Interviewer: The target is a barstar family protein from an unclassified Lewinella: MRTIELDGTAFDDLEGFYNEVERKLTSGLDWRVGHNLDAFNDILYGGFGVHEPHEAVNLIWRHSGRSQQVLGWPETEKYWATKVRTFHPNNRHIALARLESAKRQDGPTLYEMLCSIIREHPSLTLMEE

The starting design is a minibinder of 63 residues: MISREKAEEVAAIIRERAERRAAEMGAEVYFEVEYDPETGIATVYYAFFRDGEPIKETEIEFE

Predicted complex (target, then binder):
């Protein structure tokens, strides 16, 4: 069983989170995975980073309380505001609805969205510390 | 920036992983790759289906 640590003091926004993922999960690659949630989900499956598919991994999110703050509602609004501008026109209504929910502090924060993605992988055990 | 040759190698890795995941799920998989030589960015798209119904779609850029 492998232990991998995400350092919640190492980033202050979603881009910083992606950079921490690169440092801790895909540091051995000579190519770079794109910065988006689908790519993050794919990295978590394993097979081209530091862990193999189905390998039992303890994923320790250190200083997760700090991450809850920096990936909280303001960053979540920023995320969906960006998606409003970048989604295909047919899908912009989804991003608009999510942005409005985030402004009301309703639905998931980015932190919660990232944790949900991690928890979809049964071989990974997320430890928020 | 990624070369076309390297992009093909990476896409093959992603394809094999997707095919293995599909077999584990008892699903069918569709896989597509595009490479933009002007930017050196490649995009992989894959989707899982069961009995013709979509289960999951994934799009990954890499460079």
């Amino acid at each position: 069983m492998r232990t991998i640590e995400l350092d919640g003091t190492a980033f202050d926004d979603l881009e910083g989170f992606y950079n921490e993922v690169e440092r801790k999960l895909t540091s051995g690659l000579d190519w770079r995975v794109g910065h988006n949630l689908d790519a993050f989900n794919d990295i978590l499956y394993g097979g081209f980073g530091v862990h193999e598919p189905h390998e039992a991994v303890n994923l320790i999110w250190r200083h997760s309380g700090r991450s809850q703050q920096v990936l909280g509602w303001p960053e979540t609004e920023k995320y969906w505001a960006t998606k409003v501008r970048t989604f295909h026109p047919n899908n912009r209504h989804i991003a608009l609805a999510r942005l409005e929910s985030a402004k009301r502090q309703d639905g998931p924060t980015l932190y919660e969205m990232l944790c949900s993605i991690i928890r979809e992988h049964p071989s990974l055990t997320l430890m928020e510390e | 920036m990624i070369s076309r040759e390297k992009a093909e190698e990476v896409a093959a890795i992603i394809r094999e992983r997707a095919e293995r995941r599909a077999a584990e799920m008892g699903a069918e998989v569709y896989f597509e790759v595009e490479y933009d030589p002007e930017t050196g960015i490649a995009t992989v798209y894959y989707a899982f289906f069961r009995d013709g119904e979509p289960i999951k779609e994934t799009e990954i850029e890499f460079e």

Where do they meet?

Designer: The target offers a loop around Trp31, a helical stretch carrying Asp38, Asp42 and Tyr45, and a loop containing Phe48. The binder's first helix reaches from the target's Trp31 to its Tyr45, while the binder's third strand and tail make backbone hydrogen bonds with the target's Gly34 and Arg32. All structures and outcomes here are computed predictions, with no measurements behind them.

Interviewer: Take E59D. The binder's Glu59, on the third strand, only grazes the target's Asn36 and Asp38. Is the edit favourable?

Designer: No, it is predicted to be unfavourable, so the starting design remains our baseline, the best design so far. The variant has no reliable placement on the target. Aspartate keeps the charge on a shorter side chain, and such faint contacts don't explain the loss.

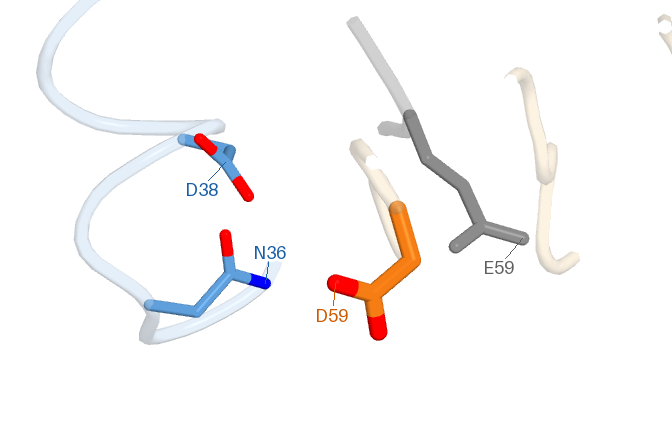
E59D near the target's Asn36 and Asp38, with the old side chain gray, the new one orange and target residues blue. Dashes in these pictures mark polar contacts in a single prediction; the text follows the consensus of the predictions, so the two can differ.

Interviewer: In the binder's helix, Arg17 forms a salt bridge with the target's Asp42, hydrogen-bonds to the backbone of Asp42 and Gly46, and rests against Gly47 and Phe48. What is expected of R17H?

Designer: Binding is expected to be much improved, and this becomes the baseline. The binder shifts, with His17 hydrogen-bonding to the target's Asp42 and lying against Asn41 and Tyr45. The binder's Ile2 and Lys6 now meet the target's Trp31, and its Val10 meets the target's Phe48, although salt bridges to the target's Asp30 and Asp42 disappear. The compact, polar ring may let the helix settle better against these aromatic residues.

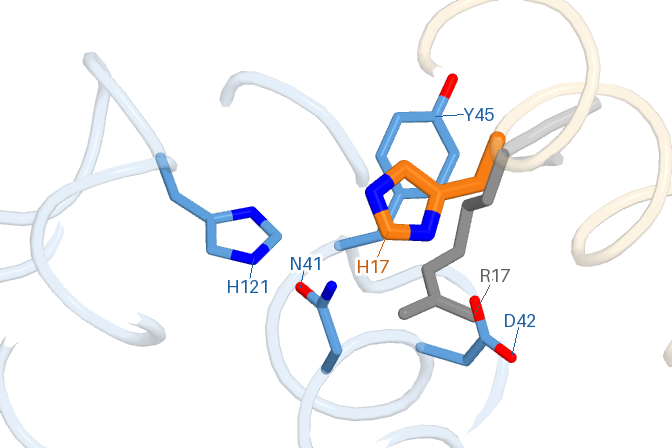
R17H with the target's Asn41, Asp42, Tyr45 and His121, the old binder laid onto the new pose.

Interviewer: The binder's Glu61 pairs backbone to backbone with the target's Gly34. Summarise the consequence of E61R.

Designer: Sharply reduced predicted binding, with no dependable docking arrangement. The edit reverses a charge, but arginine can make the same backbone bond, so that contact doesn't account for the result.

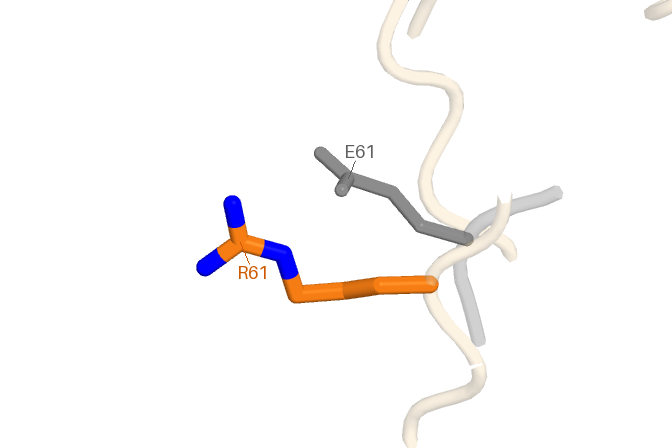
E61R, with no target residue close enough to be drawn.

Interviewer: Next door, the binder's Phe62 sits against the target's Trp31 and Val33. Is the F62L variant a poorer or a better binder than the baseline?

Designer: A far poorer one, by prediction, and its position on the target is uncertain. Leucine is smaller and not aromatic, which may weaken the packing in this particular baseline.

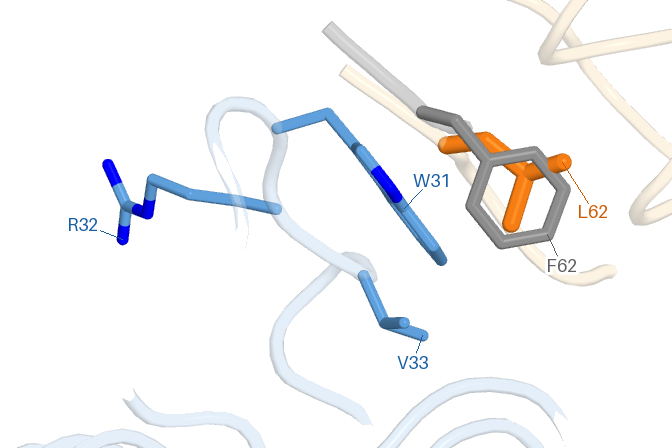
F62L beside the target's Trp31, Arg32 and Val33.

Interviewer: Are M1L and E16S favourable together? The binder's Met1 brushes the target's Asp30 and Trp31, while its helical Glu16 touches and hydrogen-bonds to the target's Tyr45.

Designer: No, they are modelled as strongly unfavourable. Neither new residue holds a steady contact, the binder moves, and its Ile2, Val10 and Ile13 each lose an aromatic partner. Serine may be too short to reach the target's Tyr45, but the two edits can't be separated.

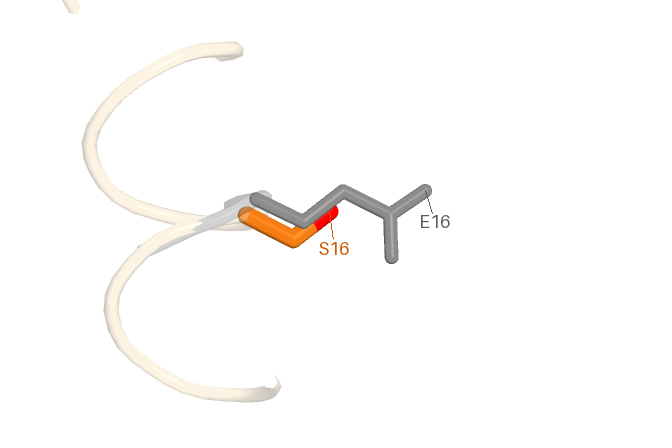
E16S, the old binder laid onto the new pose, with no target residue near enough to show.

Interviewer: The binder's helical Ile13 nestles against the target's Tyr45, Gly47 and Phe48. The binder's Tyr46, on the second strand, hydrogen-bonds to the target's Asp42. What should we expect from I13L with Y46V?

Designer: The expected result is greatly diminished binding, and no convincing complex emerges. Valine cannot replace tyrosine's hydroxyl, and leucine branches differently from isoleucine. Either change could be responsible.

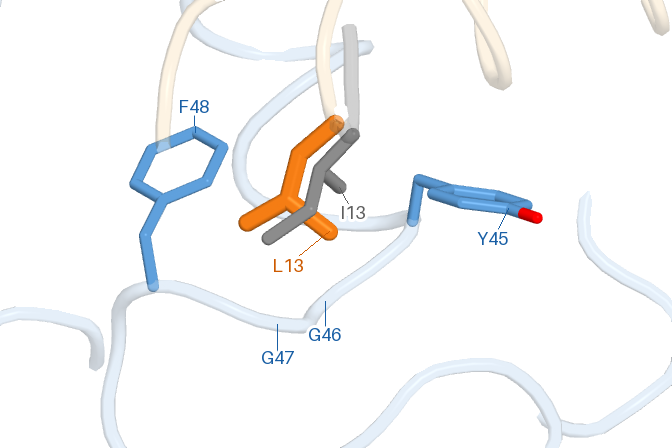
I13L with the target's Tyr45, Gly46, Gly47 and Phe48, the variant laid onto the earlier pose.

Interviewer: The binder's His17 bonds to the target's Asp42 and touches Asn41 and Tyr45. Sum up the effect of H17I.

Designer: Predicted binding is greatly reduced. Isoleucine lies against the target's Tyr45, Gly47 and Phe48, but its side chain cannot hydrogen-bond to Asp42. Packing by the binder's Ile2, Val10 and Ile13 also suffers, though two salt bridges return. I infer that this position benefits from a polar group as well as a compact shape.

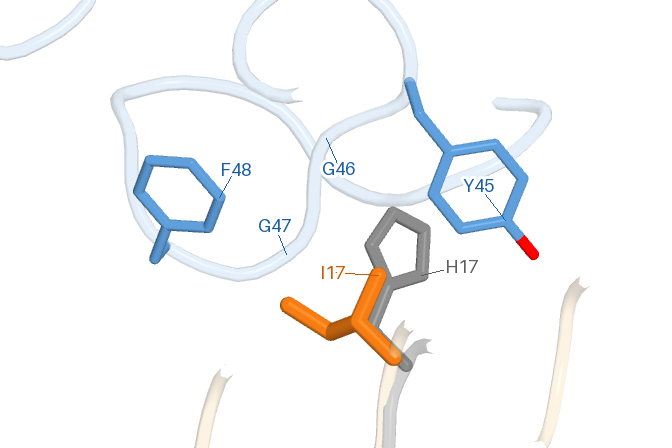
H17I with the target's Tyr45, Gly46, Gly47 and Phe48, the old binder laid onto the new pose.

Interviewer: Now combine M1Y, H17F and E61W. On the target, the old methionine skims Asp30 and Trp31, the histidine engages Asn41, Asp42 and Tyr45, and the glutamate pairs with Gly34. Is this a better or a poorer binder?

Designer: It is computed to be much poorer. In a shifted pose, the binder's Tyr1 has no lasting contact, its Phe17 touches the target's Asp42, Tyr45 and Phe48, and its Trp61 only grazes the target's loop from Arg32 to Gly34. Losing the hydrogen bonds at binder positions 17 and 61 may matter, though no edit is isolated.

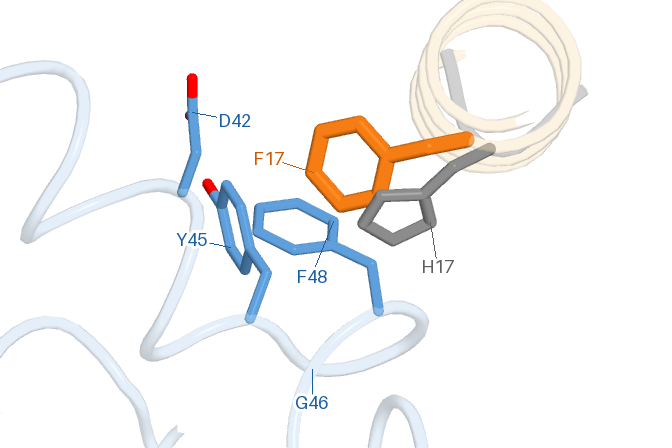
H17F with the target's Asp42, Tyr45, Gly46 and Phe48, the old binder laid onto the new pose.

Interviewer: In the binder's helix, Glu16 bonds to the target's Tyr45, and Arg21 forms a salt bridge with the target's Asp38. Is E16N with R21M a favourable change?

Designer: No, the prediction is strongly unfavourable, with no trustworthy pose. Methionine cannot make the salt bridge, and asparagine has less reach than glutamate, so either or both may loosen the helix's hold.

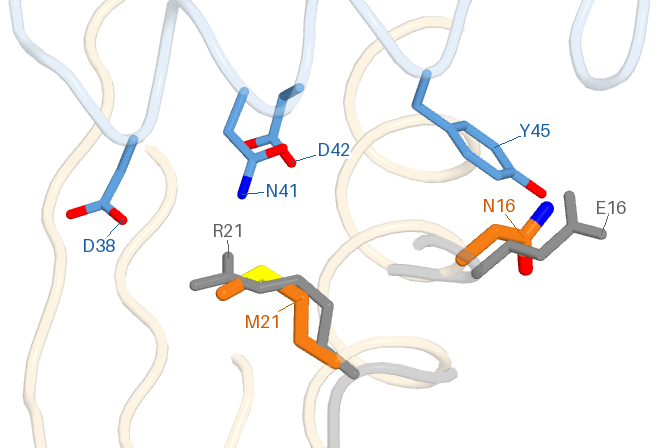
R21M and E16N with the target's Asp38, Asn41, Asp42 and Tyr45, the variant laid onto the earlier pose.

Interviewer: What is expected of I2L, T58S and E63Q together? On the target, the old isoleucine touches Trp31, the threonine touches and hydrogen-bonds to Asp38, and the terminal glutamate pairs with the backbone of Arg32.

Designer: Binding is predicted to be much weaker. The pose shifts, the binder's Leu2 loses steady contact, and its Ser58 only brushes the target's Asp38 and Asp42. The binder's Gln63 keeps the backbone bond. That casts suspicion on the first two edits, without settling the cause.

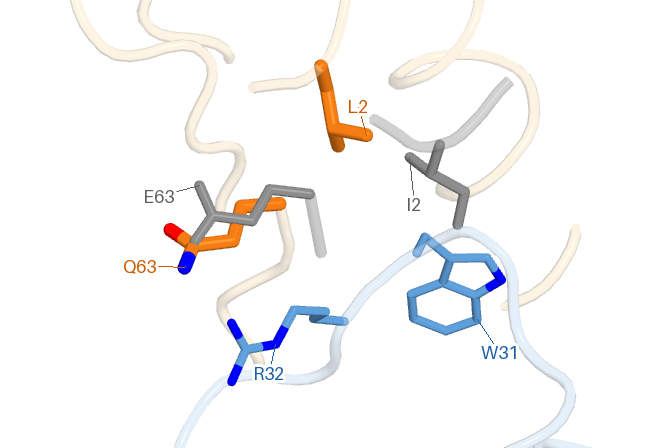
E63Q and I2L beside the target's Trp31 and Arg32.

Interviewer: The binder's Lys6, early in the helix, leans on the target's Trp31. Summarise what K6I does.

Designer: It greatly reduces modelled binding and leaves the placement unresolved. Lysine's long, flexible chain can lie along an aromatic ring, and a shorter, branched isoleucine may fail to reproduce that fit despite being more hydrophobic.

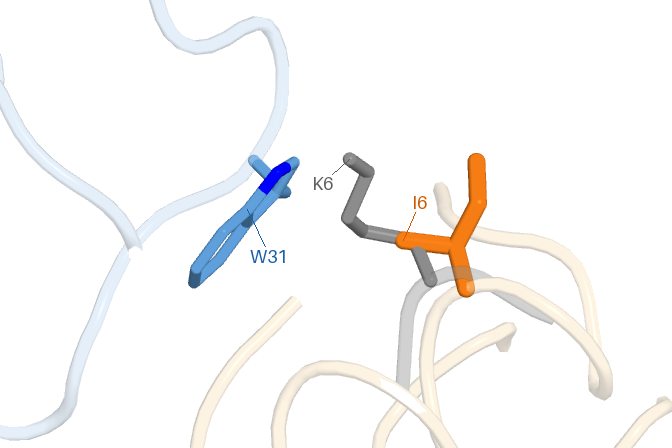
K6I with the target's Trp31, the variant laid onto the earlier pose.

Interviewer: The binder's helical Arg20 rests on the target's Tyr45, and its Lys56, on the third strand, forms a salt bridge with the target's Asp38. Does R20E with K56G make a poorer or a better binder?

Designer: A better one, by prediction, and both edits join the baseline. The binder's Glu20 keeps the packing and adds hydrogen bonds to the target's Tyr45 and His54, while its Gly56 makes no steady contact. A carboxylate can accept bonds from both target side chains, which plausibly explains the gain, although K56G may contribute.

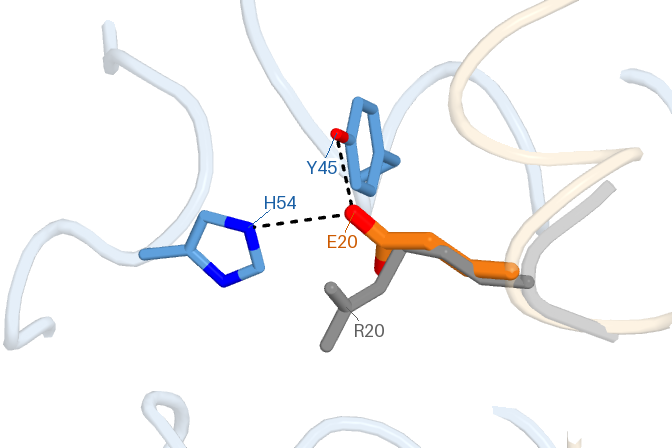
R20E beside the target's Tyr45 and His54.

Interviewer: Are Y30E, E61R and F62L favourable as a group? The binder's Tyr30, on the first strand, has no regular target contact. Its Glu61 pairs with the target's Gly34, and its Phe62 touches the target's Trp31 and Val33.

Designer: Yes, they are predicted to be favourable, and all three are carried forward. The binder's Arg61 and Leu62 keep their predecessors' contacts, and its Glu30 still has none. E61R and F62L each fare badly alone in the earlier baseline, so context seems to matter. The contacts don't reveal whether Y30E, the pairing of these two edits or the updated baseline makes the difference.

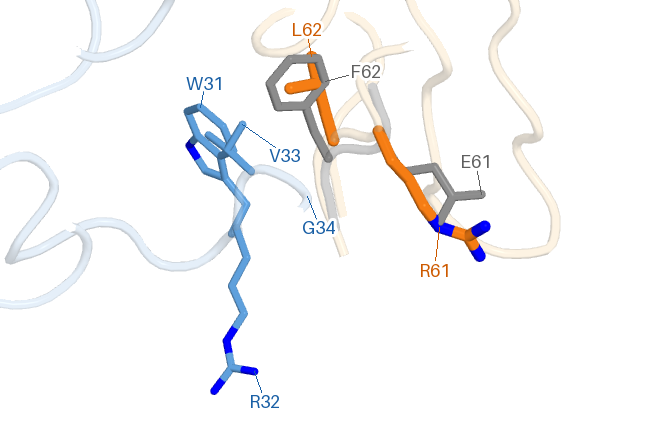
F62L and E61R along the target's Trp31, Arg32, Val33 and Gly34.

Interviewer: The binder's Glu20 now bonds to the target's Tyr45 and His54, and its Leu62 sits against the target's Trp31 and Val33. What is the expected outcome of E20L with L62R?

Designer: Binding is expected to be severely diminished. The binder's Leu20 still touches the target's Tyr45 but loses the hydrogen bonds, and its Arg62 forms a salt bridge with the target's Asp38. The binder shifts, reaching the target's Lys83 and Phe87. Removing a polar anchor and putting charge into a hydrophobic contact could each displace it.

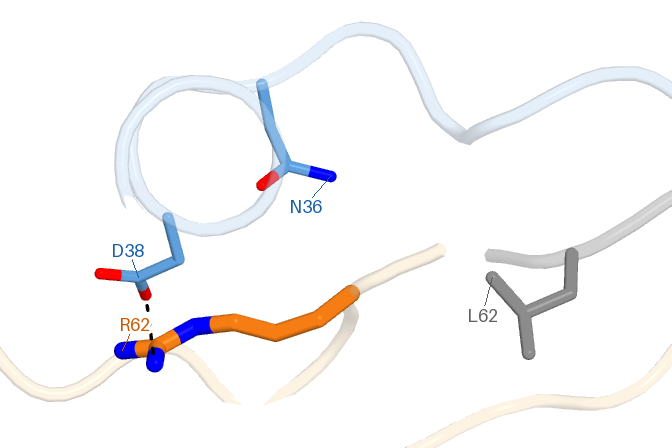
L62R with the target's Asn36 and Asp38, the old binder laid onto the new pose.

Interviewer: On the third strand, the binder's Ile60 fits against the target's Asp38 and Ala39. Sum up I60A.

Designer: Computed binding is sharply reduced. Alanine only just reaches the target's Asp42, and the binder's neighbouring Thr58 and Glu59 lose their hydrogen bonds to the target's Asp38 and Asn36. Bulk here probably helps seat this stretch of strand.

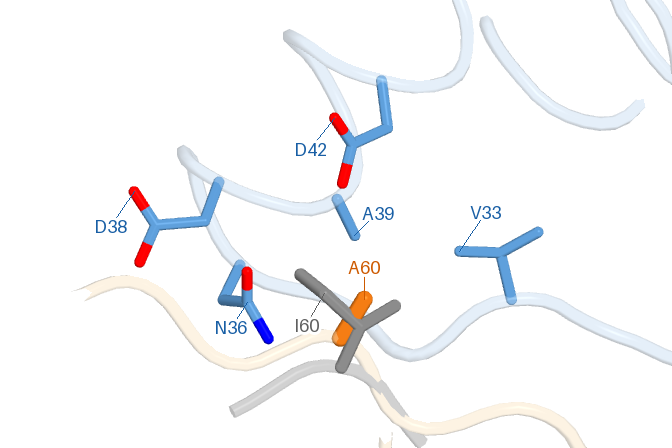
I60A among the target's Val33, Asn36, Asp38, Ala39 and Asp42.

Interviewer: Consider A47E, T58G and I60L. The binder's Ala47, on the second strand, has no steady contact. Its Thr58 bonds to the target's Asp38, and its Ile60 touches the target's Asp38 and Ala39. Is the variant poorer, better or equivalent?

Designer: About equivalent in predicted binding, so the baseline stands. The binder's Leu60 covers the target's Asp38, Ala39 and Asp42. Its Gly58 hardly meets the target's Asp38, but its Glu59 gains a backbone hydrogen bond there. Leucine seems to supply enough bulk, though gains and losses may be cancelling.

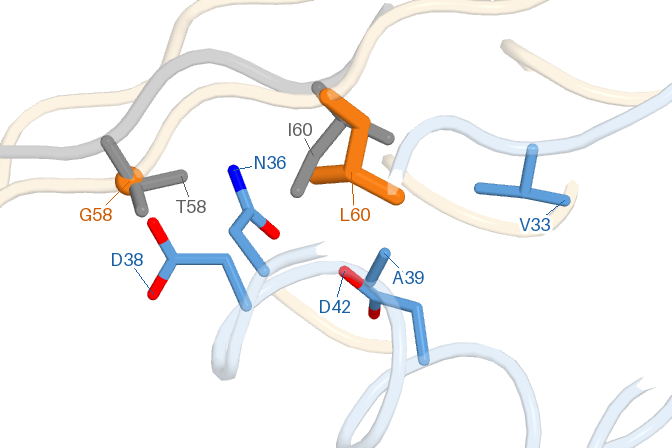
I60L and T58G among the target's Val33, Asn36, Asp38, Ala39 and Asp42.

Interviewer: In the baseline, the binder's Glu59 uses its backbone to bond to the target's Asn36. Is E59Q favourable?

Designer: It is predicted to be roughly neutral and isn't adopted. Glutamine keeps the backbone bond, suggesting that the charge is dispensable.

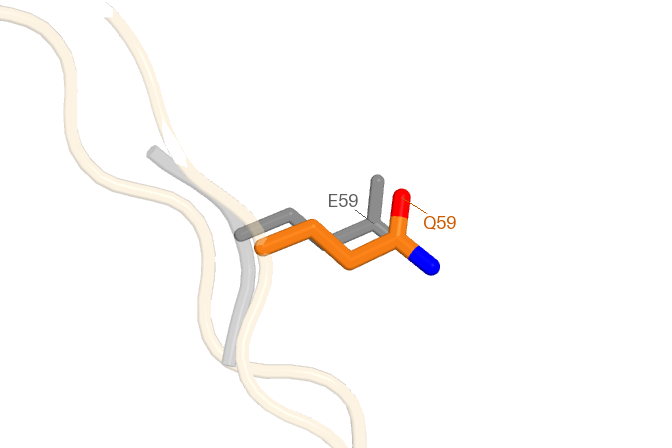
E59Q, with no target residue close enough to be drawn.

Interviewer: And what is expected of E59N, at that same backbone contact with the target's Asn36?

Designer: Little change in binding is expected, so the baseline stays. The bond survives with the shorter side chain too. Length alone therefore seems unlikely to explain E59D, though that edit belongs to a different baseline.

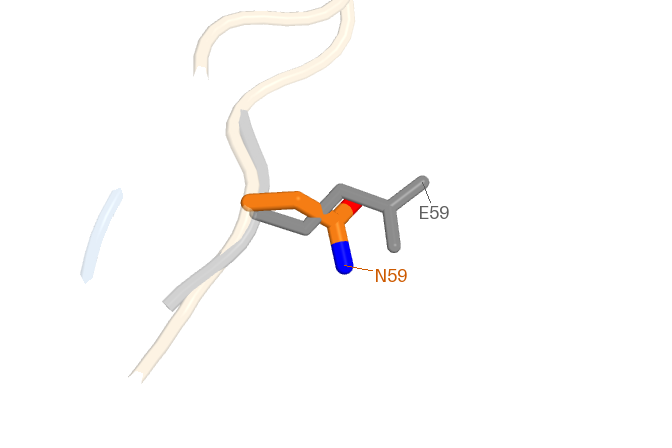
E59N, with no target residue near enough to show.

Interviewer: Which design comes out best overall?

Designer: The one carrying R17H, R20E, Y30E, K56G, E61R and F62L. It has a confidently modelled interface and is predicted to bind far better than the start: MISREKAEEVAAIIREHAEERAAEMGAEVEFEVEYDPETGIATVYYAFFRDGEPIGETEIRLE

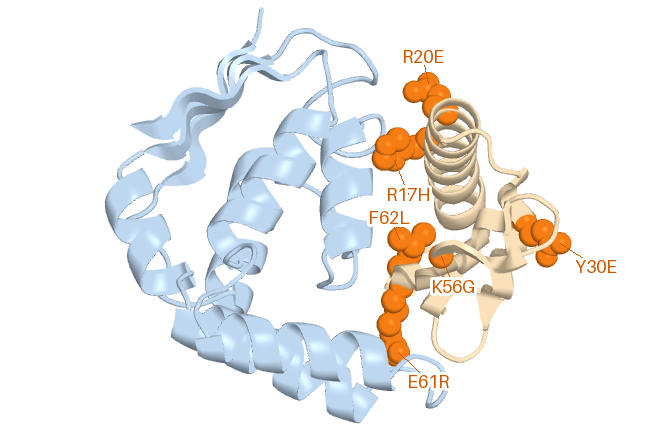
The whole final complex, target pale blue and binder pale orange, with side chains that differ from the start as orange spheres.

Interviewer: What does this target want from a binder?

Designer: The predictions favour a helix that covers the target's Trp31, Tyr45 and Phe48, using the binder's Lys6, Val10 and Ile13 with help from its Ile2. They also favour well-placed polar groups: histidine at binder position 17 and tyrosine at 46 for the target's Asp42, and glutamates at binder positions 16 and 20 for the target's Tyr45, with the latter also reaching His54.

Along the binder's third strand and tail, they favour backbone bonds from positions 59, 61 and 63 to the target's Asn36, Gly34 and Arg32, with bulky hydrophobic side chains at binder positions 60 and 62. Position 59 accepts glutamate, glutamine or asparagine.

In the binder, the predictions argue against isoleucine at 6 or 17, alanine at 60 and, at least in the starting design, aspartate at 59. Less certainly, they discourage shortening Glu16, making position 20 hydrophobic or putting a charge at 62. Arginine at 61 and leucine at 62 are favoured only in combination with other edits, so each needs judging in the design that will carry it.